# Designing a minibinder for an AraC family transcriptional regulator from Pseudomonadota

Target sequence: MTNKPSEQASRAEYARRINRVLNYIDAHLDQPLDGAHMADIANFSRFHFHRIFAAWMGETLGSYAQRRRLEKAAFRLSCGSKETVLETALATGFQSGEAFARAFKLKFGCTPSAWRSTTLERLKTQAATIGQPPGSQQSNPDQVSAISIRQTHARSANLRALVT

Starting binder: SLKELVEEVLELVKFIKKIVKSEEKKKIMKEIEKLLKKVKKLVEIFEKTEDPFLLRVMKVTKDYLRDYLANKLEQLEEEEEQ

In silico complex, binder last:
């Protein structure tokens, strides 16, 4: 009745399985997401998967995916790309520009068009006020190969620092 | 600063891309490099801004980058177990 195995080992296994689902979602935001497929990827029961995901994450799978899509879209609109708002919507998995605009405005408080145009305007104003960066600040081309091994060992730490 | 961190990680990614043997790892490093170059452009402009809207853009950029890199670190760790 109370003879359960170590719950810490089970939690670690569930964490790894959930992380596989998160990795899949973030890699496929531009496509429809199939809950049965995601359950299979992480060896969860298809019947229980959505409940397990929501319990572990604190939000539903659909809410997670929508949030990530909107964050990716806002980033793309900020980068000054030449793609249209509709192209951004489709590239981030929305079925129409209208659905995208409603969801975007609900999350960010303005339309995607306003987000993009305001960002571009403010970026141009900020760049003009600061002026050109000094062009004579070319770094010394000395690529010190003697420390390349130490930099290789630090690669994960620097990447993890960015995620923290 | 975020600018300095992004520049350091970008140079590390360029270096690792040159020395990795796995084509899958090299592809992952190229994807990271492409994203970091876009982020670097934004961070260079935003670094000293006090504009509330641009600060929101920076926060969105940082949150997206953080989750993106966490995903890529998981991919790299899975490849290393081979």
């Amino acid at each position: 009745m109370t003879n359960k195995p170590s719950e810490q080992a089970s939690r670690a296994e569930y964490a790894r399985r959930i992380n596989r689902v998160l990795n899949y979602i973030d890699a496929h935001l531009d496509q429809p997401l199939d809950g049965a497929h995601m359950a299979d990827i992480a060896n969860f029961s298809r019947f229980h998967f959505h409940r397990i995901f929501a319990a572990w994450m604190g939000e539903t799978l659909g809410s997670y995916a929508q949030r990530r899509r909107l964050e990716k879209a806002a980033f793309r609109l900020s980068c000054g790309s030449k793609e249209t708002v509709l192209e951004t919507a489709l590239a981030t998995g929305f079925q129409s520009g209208e659905a995208f605009a409603r969801a975007f405005k609900l999350k960010f408080g303005c339309t995607p068009s306003a987000w993009r145009s305001t960002t571009l305007e403010r970026l141009k104003t900020q760049a003009a006020t600061i002026g050109q960066p000094p062009g004579s600040q070319q770094s010394n081309p000395d690529q010190v190969s003697a420390i390349s091994i130490r930099q290789t060992h630090a690669r994960s730490a620097n990447l993890r620092a960015l995620v923290t | 600063s975020l600018k300095e961190l992004v520049e350091e990680v970008l140079e590390l990614v360029k270096f690792i891309k040159k020395i990795v043997k796995s084509e899958e790892k090299k592809k992952i490093m190229k994807e990271i490099e492409k994203l970091l170059k876009k982020v670097k452009k934004l961070v260079e402009i935003f670094e000293k801004t006090e504009d509330p809207f641009l600060l929101r853009v920076m926060k969105v950029t940082k949150d997206y980058l953080r989750d993106y890199l966490a995903n890529k670190l998981e991919q790299l760790e899975e490849e290393e177990e081979q």

All structures and changes in binding described here are computational predictions, and none has been checked by measurement.

## Design 1: E81→R

E81→R, near the end of the binder's third helix, is predicted to strengthen binding. The glutamate has no lasting contact, whereas the arginine lies against target R16. Their like charges make this an unexpected pairing, but the pose also shifts, and binder E78 gains a salt bridge to target R20 while binder L42 leaves target S78. The benefit may come from this rearrangement. The design becomes the incumbent, the best so far and the basis for further substitutions.

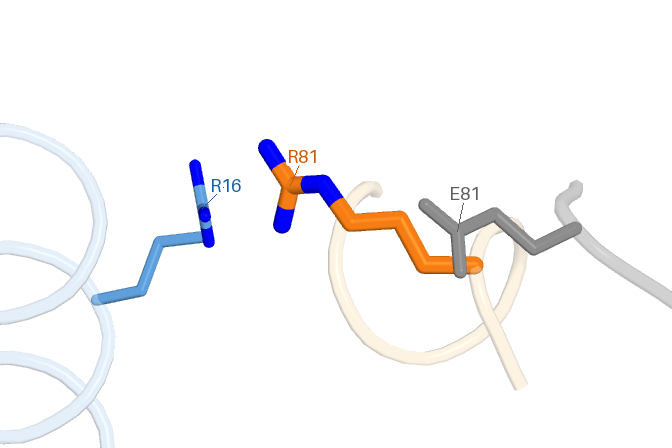
E81→R beside target R16, with the old side chain in gray, the new one in orange and target residues in blue. Only one of the repeated predictions is pictured each time, with dashes for its possible hydrogen bonds; the text goes by what most predictions agree on, which may be fewer bonds.

## Design 2: V9→D, I16→V, L69→P

This design scores far below the incumbent. In helix 1, D9 gives up the valine's packing on target L162, while V16 only grazes target V163. In helix 3, P69 loses the leucine's faint contact with V163. The pose moves, and binder D67 loses its salt bridges to target R67 and R68. A charge at a hydrophobic contact and a proline within a helix are both plausible causes.

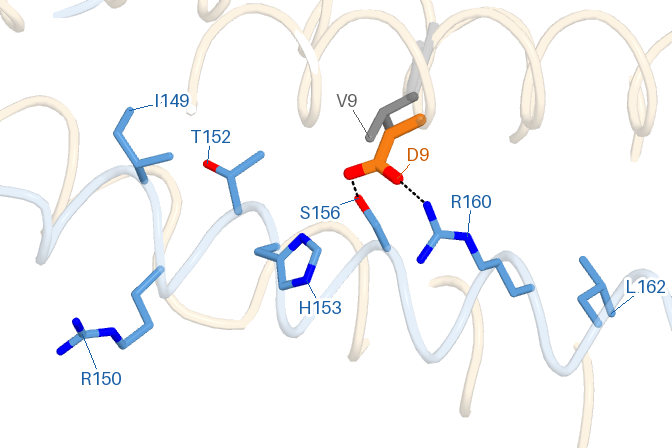
V9→D with target residues including H153, S156, R160 and L162.

## Design 3: R56→H

R56→H, in helix 3, is predicted to be neutral. The arginine packs against target F108 and hydrogen-bonds to its backbone. Histidine forgoes that bond but sits against both F108 and target W115, so added aromatic packing may offset the polar loss. The incumbent stays.

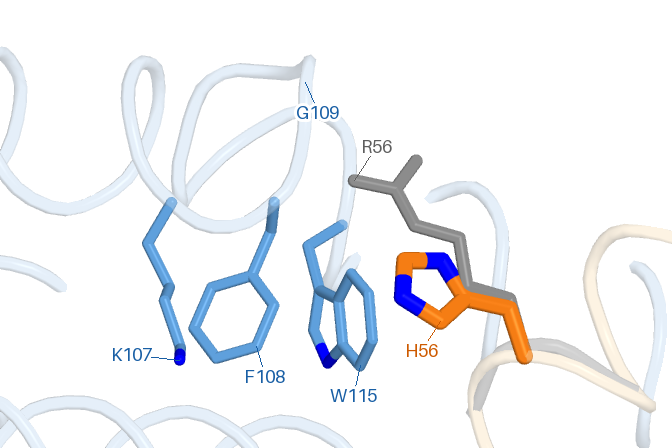
R56→H with target K107, F108, G109 and W115.

## Design 4: I45→T, M58→V, E80→K

With these substitutions the binder is less likely to bind, by the model. I45, in helix 2, covers target L123, Q126, A127 and I130; the smaller threonine keeps only L123. In helix 3, position 58 has no stable contact either way, and K80 merely brushes target A161 and L162. As the pose shifts, binder L54 also leaves L123 and Q126. Thinner coverage of this patch may explain the decline.

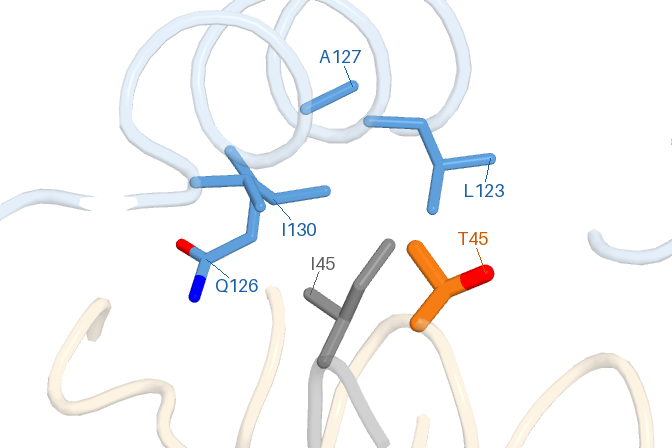
I45→T with target L123, Q126, A127 and I130.

## Design 5: L12→K, E44→D, V60→T

The predicted effect is neutral, and the incumbent is retained. L12 in helix 1 and E44 in helix 2 have only marginal contacts, which their replacements lose. In helix 3, T60 packs against target F108 and W115 as valine does, probably because the two side chains share a branched shape. The pose shifts and binder E77 loses its salt bridge to target R160, with no evident net cost.

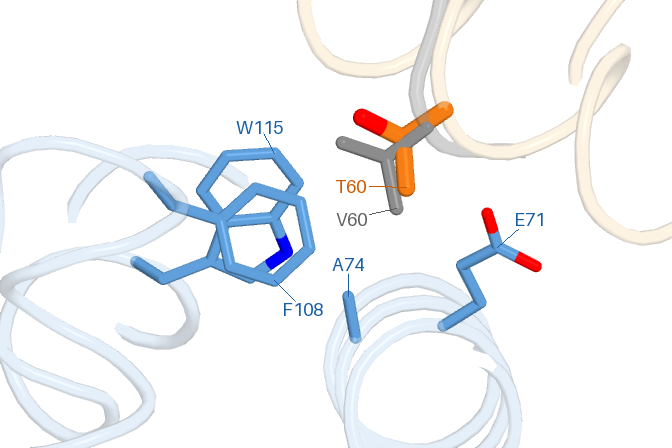
V60→T with target E71, A74, F108 and W115.

## Design 6: L2→E, I45→L, Y64→F

Together these are predicted to weaken binding greatly. E2, in helix 1, drops a glancing contact with target I149, and L45 retains only target Q126 from the isoleucine's patch. In helix 3, binder Y64 lies across target R68, E71, K72 and F75; phenylalanine keeps just K72 and F75. The missing hydroxyl may matter beside those charged residues, but the pose changes and no single substitution can be blamed.

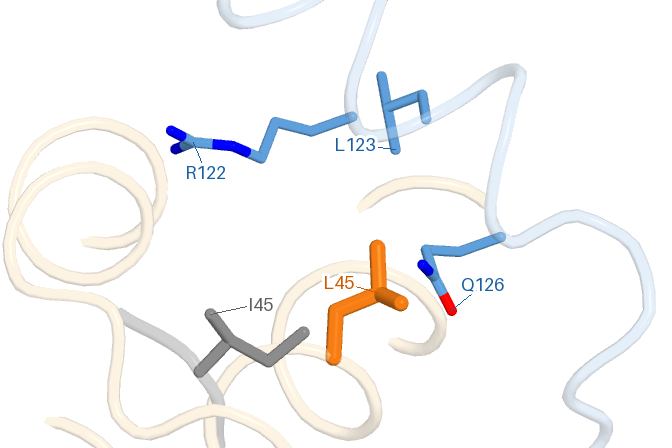
I45→L with target R122, L123 and Q126, the old binder overlaid on the new pose.

## Design 7: L42→I, V57→A, L69→I

The model makes this design much less likely to bind. I42, in helix 2, preserves the contact with target L123, and I69 packs more fully than leucine, on target L159 and V163, in a shifted pose. The clear loss is in helix 3, where V57 rests on target W115 and T119 but alanine hardly reaches W115. Underfilling this spot is a likely contributor.

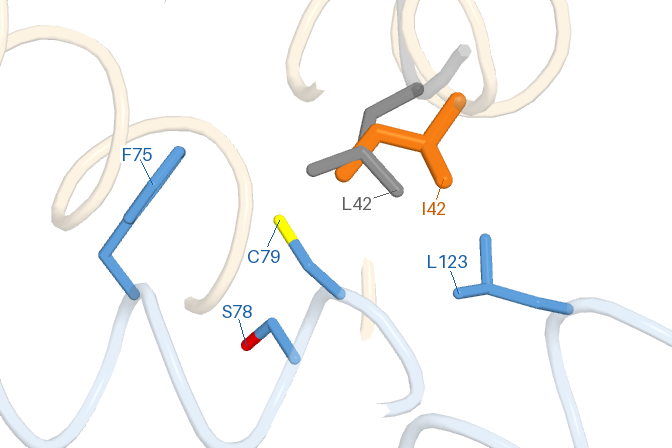
L42→I with target F75, S78, C79 and L123.

## Design 8: V57→Q, L69→M, N71→H

These helix 3 substitutions are predicted to be strongly deleterious. Q57 still meets target W115 and T119 and adds a hydrogen bond to T119. M69 makes only light contacts. H71 keeps the asparagine's hydrogen bond to target D26, adds one to target Y64 and packs on target L22. Binder I45 loses target A127, but the contacts do not explain so large a drop. Burying a polar glutamine in place of valine could be part of it.

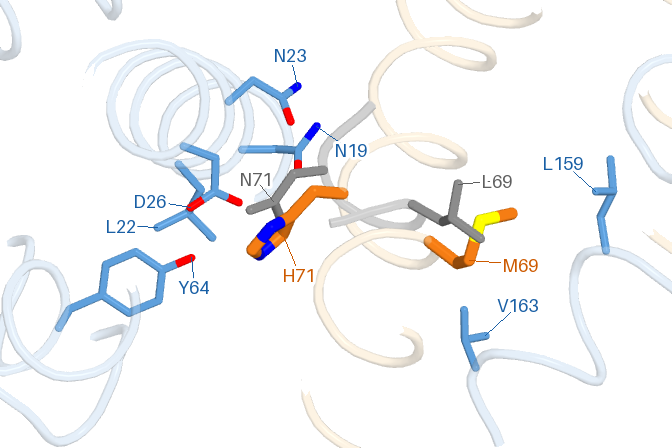
N71→H and L69→M with target residues including L22, D26, Y64, L159 and V163.

## Design 9: R56→H, E74→N

This helix 3 pair scores above the incumbent and replaces it. H56 again trades the backbone hydrogen bond to target F108 for packing on F108 and W115. N74 packs on and hydrogen-bonds to target N19, just as glutamate does, and binder L42 gains contacts with target F75 and S78. Since R56→H alone is neutral, E74→N probably contributes, by itself or with the histidine, though its own contacts do not show how.

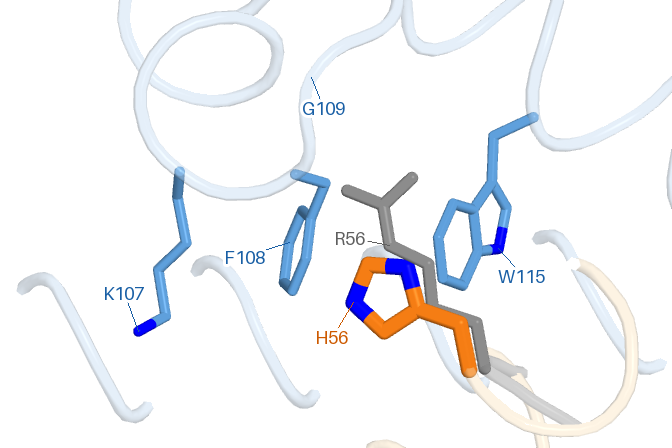
R56→H with target K107, F108, G109 and W115.

## Design 10: F53→L

F53→L, early in helix 3, is predicted to weaken binding. The phenylalanine spans target W115, T118 and T119, while leucine loses T119. The pose adjusts and binder F46 picks up target R122, without making up the difference. This lone substitution suggests that the site favors a broad aromatic ring over a smaller aliphatic group.

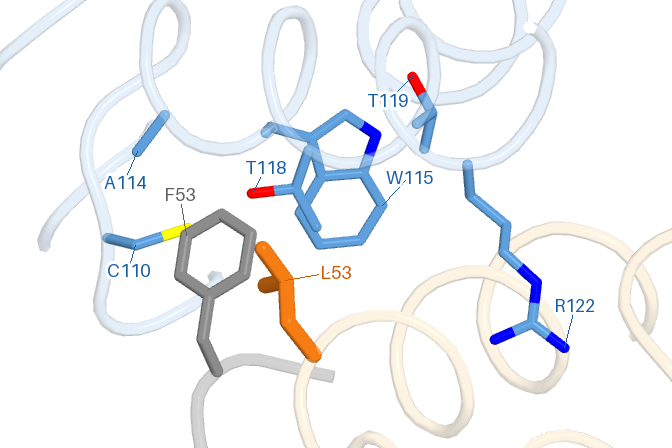
F53→L with target residues including W115, T118, T119 and R122.

## Design 11: Y68→F, E78→D

The design scores level with the incumbent, which stays. Both positions lie in helix 3 at the fringe of the interface. Either ring at binder position 68 only skims target R68, and D78 remains loosely against target R20, now brushing N23 too. Such light contacts seem to tolerate conservative changes. Binder E77 again loses its salt bridge to target R160 without apparent penalty.

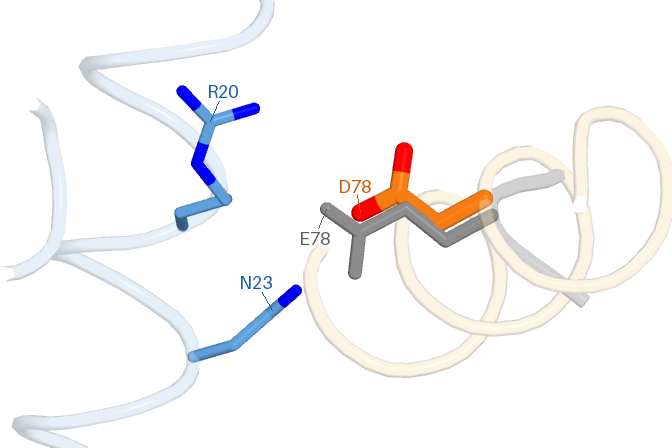
E78→D with target R20 and N23.

## Design 12: D67→Y

D67→Y, in helix 3, makes binding less likely, by the model. The aspartate forms salt bridges with target R67 and R68, though it also sits near the like charge of target E71. Tyrosine keeps only the packing on R68, and binder K38 and L42 come away from target F75. Pairing with the arginines appears to be worth more than relieving the repulsion.

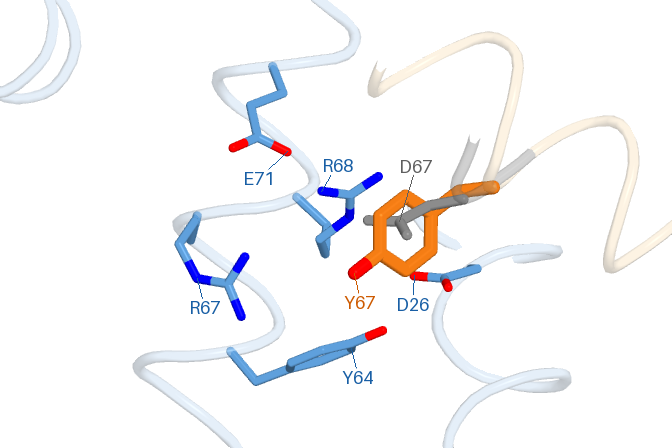
D67→Y with target D26, Y64, R67, R68 and E71.

## Design 13: L42→Y, T49→D

This pair scores far below the incumbent. L42, in helix 2, packs on target F75 and S78, while T49, in the following loop, has no persistent contact. The variant cannot be placed reliably on the target, so its contacts are unknown. Tyrosine may be too bulky for the leucine's site, although the new loop charge could also be responsible.

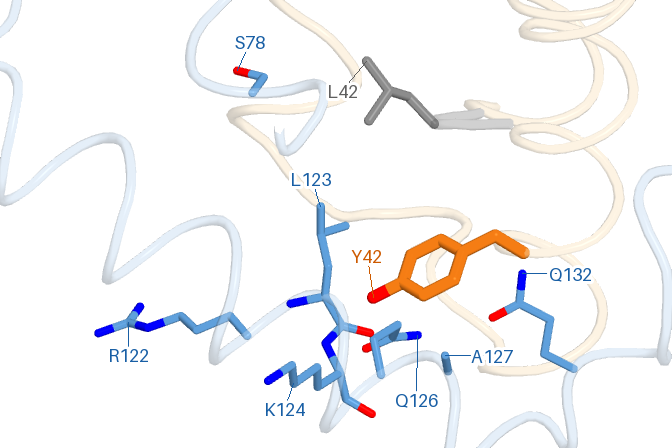
L42→Y overlaid on the earlier design's pose, with target residues including S78, L123, Q126 and A127.

## Design 14: T61→N, A70→E

These helix 3 substitutions are predicted to be deleterious. N61 keeps the threonine's contact with target F75 and adds a hydrogen bond to target S78. E70 exchanges the alanine's packing on target V163 for a slight touch on Q151. In the shifted pose, binder L42 loses F75 and S78, and binder V9 loses target L162. The new hydrogen bond may be poor compensation for that packing.

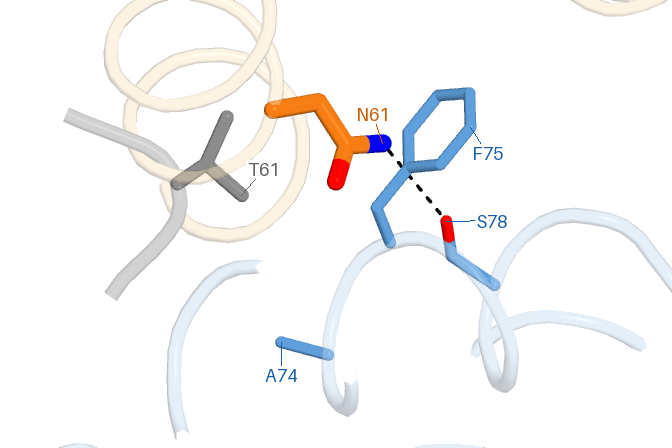
T61→N with target A74, F75 and S78.

## Design 15: Y64→K, Y68→D

Replacing both helix 3 tyrosines is predicted to weaken binding sharply. K64 still reaches target E71, K72 and F75 but not R68. D68 gains a salt bridge to target R68, at the price of approaching target D26. The pose moves, with binder L35 and V39 leaving target F75 and binder K38 leaving target C79. The rings may help hold the binder against this surface in a way that charged side chains do not.

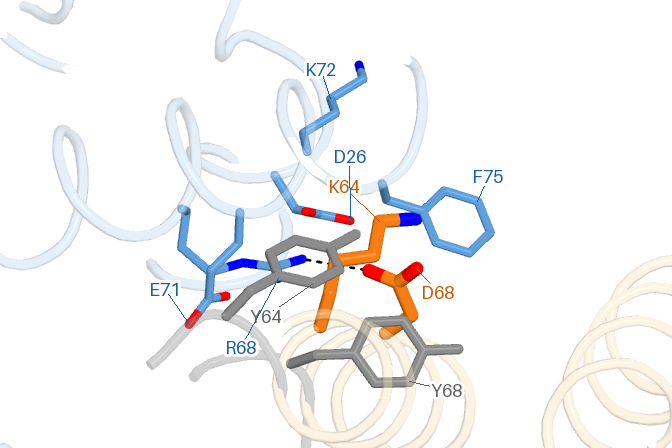
Y64→K and Y68→D with target D26, R68, E71, K72 and F75.

## Design 16: F46→A, L73→D, N74→E

The model rates this design as far less likely to bind. In the incumbent, F46 in helix 2 packs on target L123; in helix 3, L73 lies against target L159 and R160, and N74 hydrogen-bonds to target N19. No dependable pose emerges for the variant. Glutamate at 74 is compatible with a pose in earlier designs, so the loss of the hydrophobic side chains is the likelier cause.

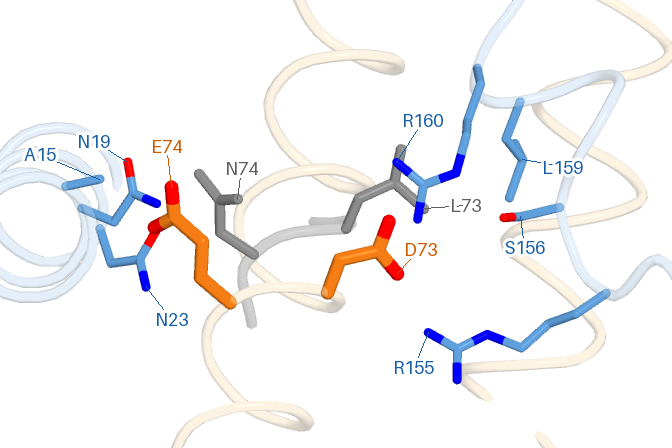
N74→E and L73→D overlaid on the earlier design's pose, with target residues including N19, L159 and R160.

## Design 17: I28→E, I45→E, D63→R

This combination is predicted to be beneficial and becomes the incumbent. Position 28, in helix 2, has no steady contact before or after. E45 replaces packing on target L123 and Q126 with hydrogen bonds to Q126 and the backbone of A127, so this site need not be hydrophobic. In helix 3, R63 turns a like-charge encounter with target E71 into a salt bridge, although it lies near target R67 and K107.

The pose shifts: binder I32 gains target F75 and binder L35 gains target R76 and C79, while binder L5 and V9 release target L162. Better polar pairing and helix 2 packing may both contribute, but their shares cannot be separated.

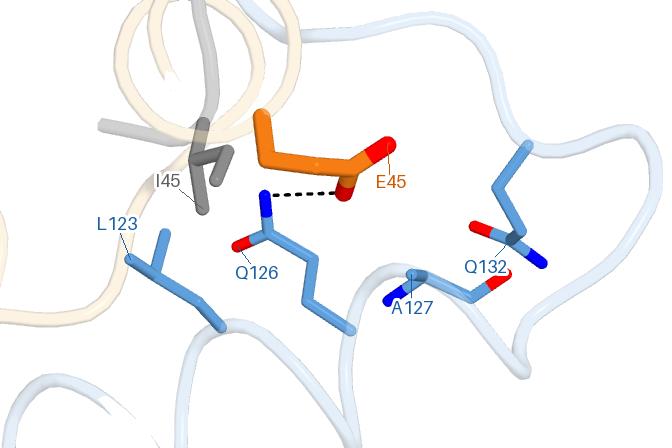
I45→E with target L123, Q126, A127 and Q132.

## Design 18: Q75→A, R81→Y

These helix 3 substitutions score far below the incumbent. A75 has only a faint contact with target N23, like the glutamine, while Y81 loses the arginine's packing on target R16. The pose changes, undoing the contacts of binder I32 with target F75 and binder L35 with target R76 and C79. This fits a role for R81 in setting the pose, though Q75→A may share the cost.

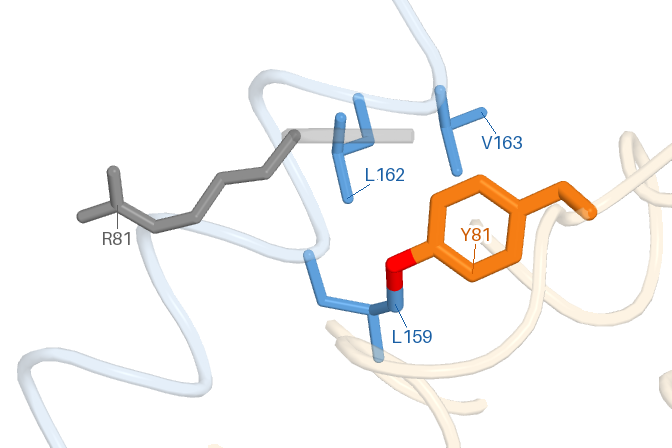
R81→Y with target L159, L162 and V163, the old binder overlaid on the new pose.

## The best design

Design 17 is the best overall, carrying I28→E, I45→E, R56→H, D63→R, E74→N and E81→R. It scores far above the starting binder, and its interface is predicted with confidence.

Final binder: SLKELVEEVLELVKFIKKIVKSEEKKKEMKEIEKLLKKVKKLVEEFEKTEDPFLLHVMKVTKRYLRDYLANKLNQLEEEERQ

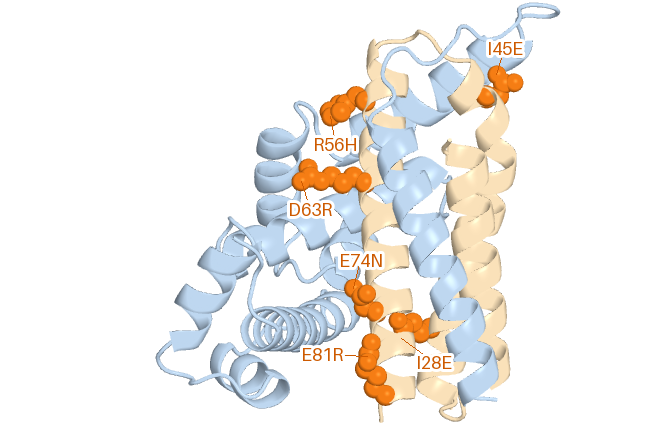
The final complex, with the target in pale blue, the binder in pale orange and side chains that differ from the start as orange spheres.

## What this target wants from a binder

The predictions favor a largely hydrophobic face built from helices 2 and 3. Binder I32, L35, V39, T61, Y64 and L65 surround target F75, while binder L42, F46 and L54 cover target L123. Binder F53, H56, V57 and V60 gather on target W115. Phenylalanine is preferred to leucine at 53. Leucine at 42, valine at 57 and tyrosine at 64 are also worth keeping, though that evidence comes from combined substitutions.

Around this face, the model favors matched polar groups: aspartate at 67 for target R67 and R68, and arginine at 81 against target R16, despite the like charge. The best design also has arginine at 63 for target E71, glutamate at 45 for target Q126 and A127, and asparagine at 74 beside target N19, none tested alone. Positions 12, 44, 56, 60 and 78 appear to accept the changes tried, as does phenylalanine at 68.

The predictions argue against shrinking the hydrophobic contacts, putting charges or bulkier residues in their place, or introducing proline into helix 3. An added hydrogen bond or salt bridge is no guarantee of a predicted gain, particularly when the binder loses packing around target F75.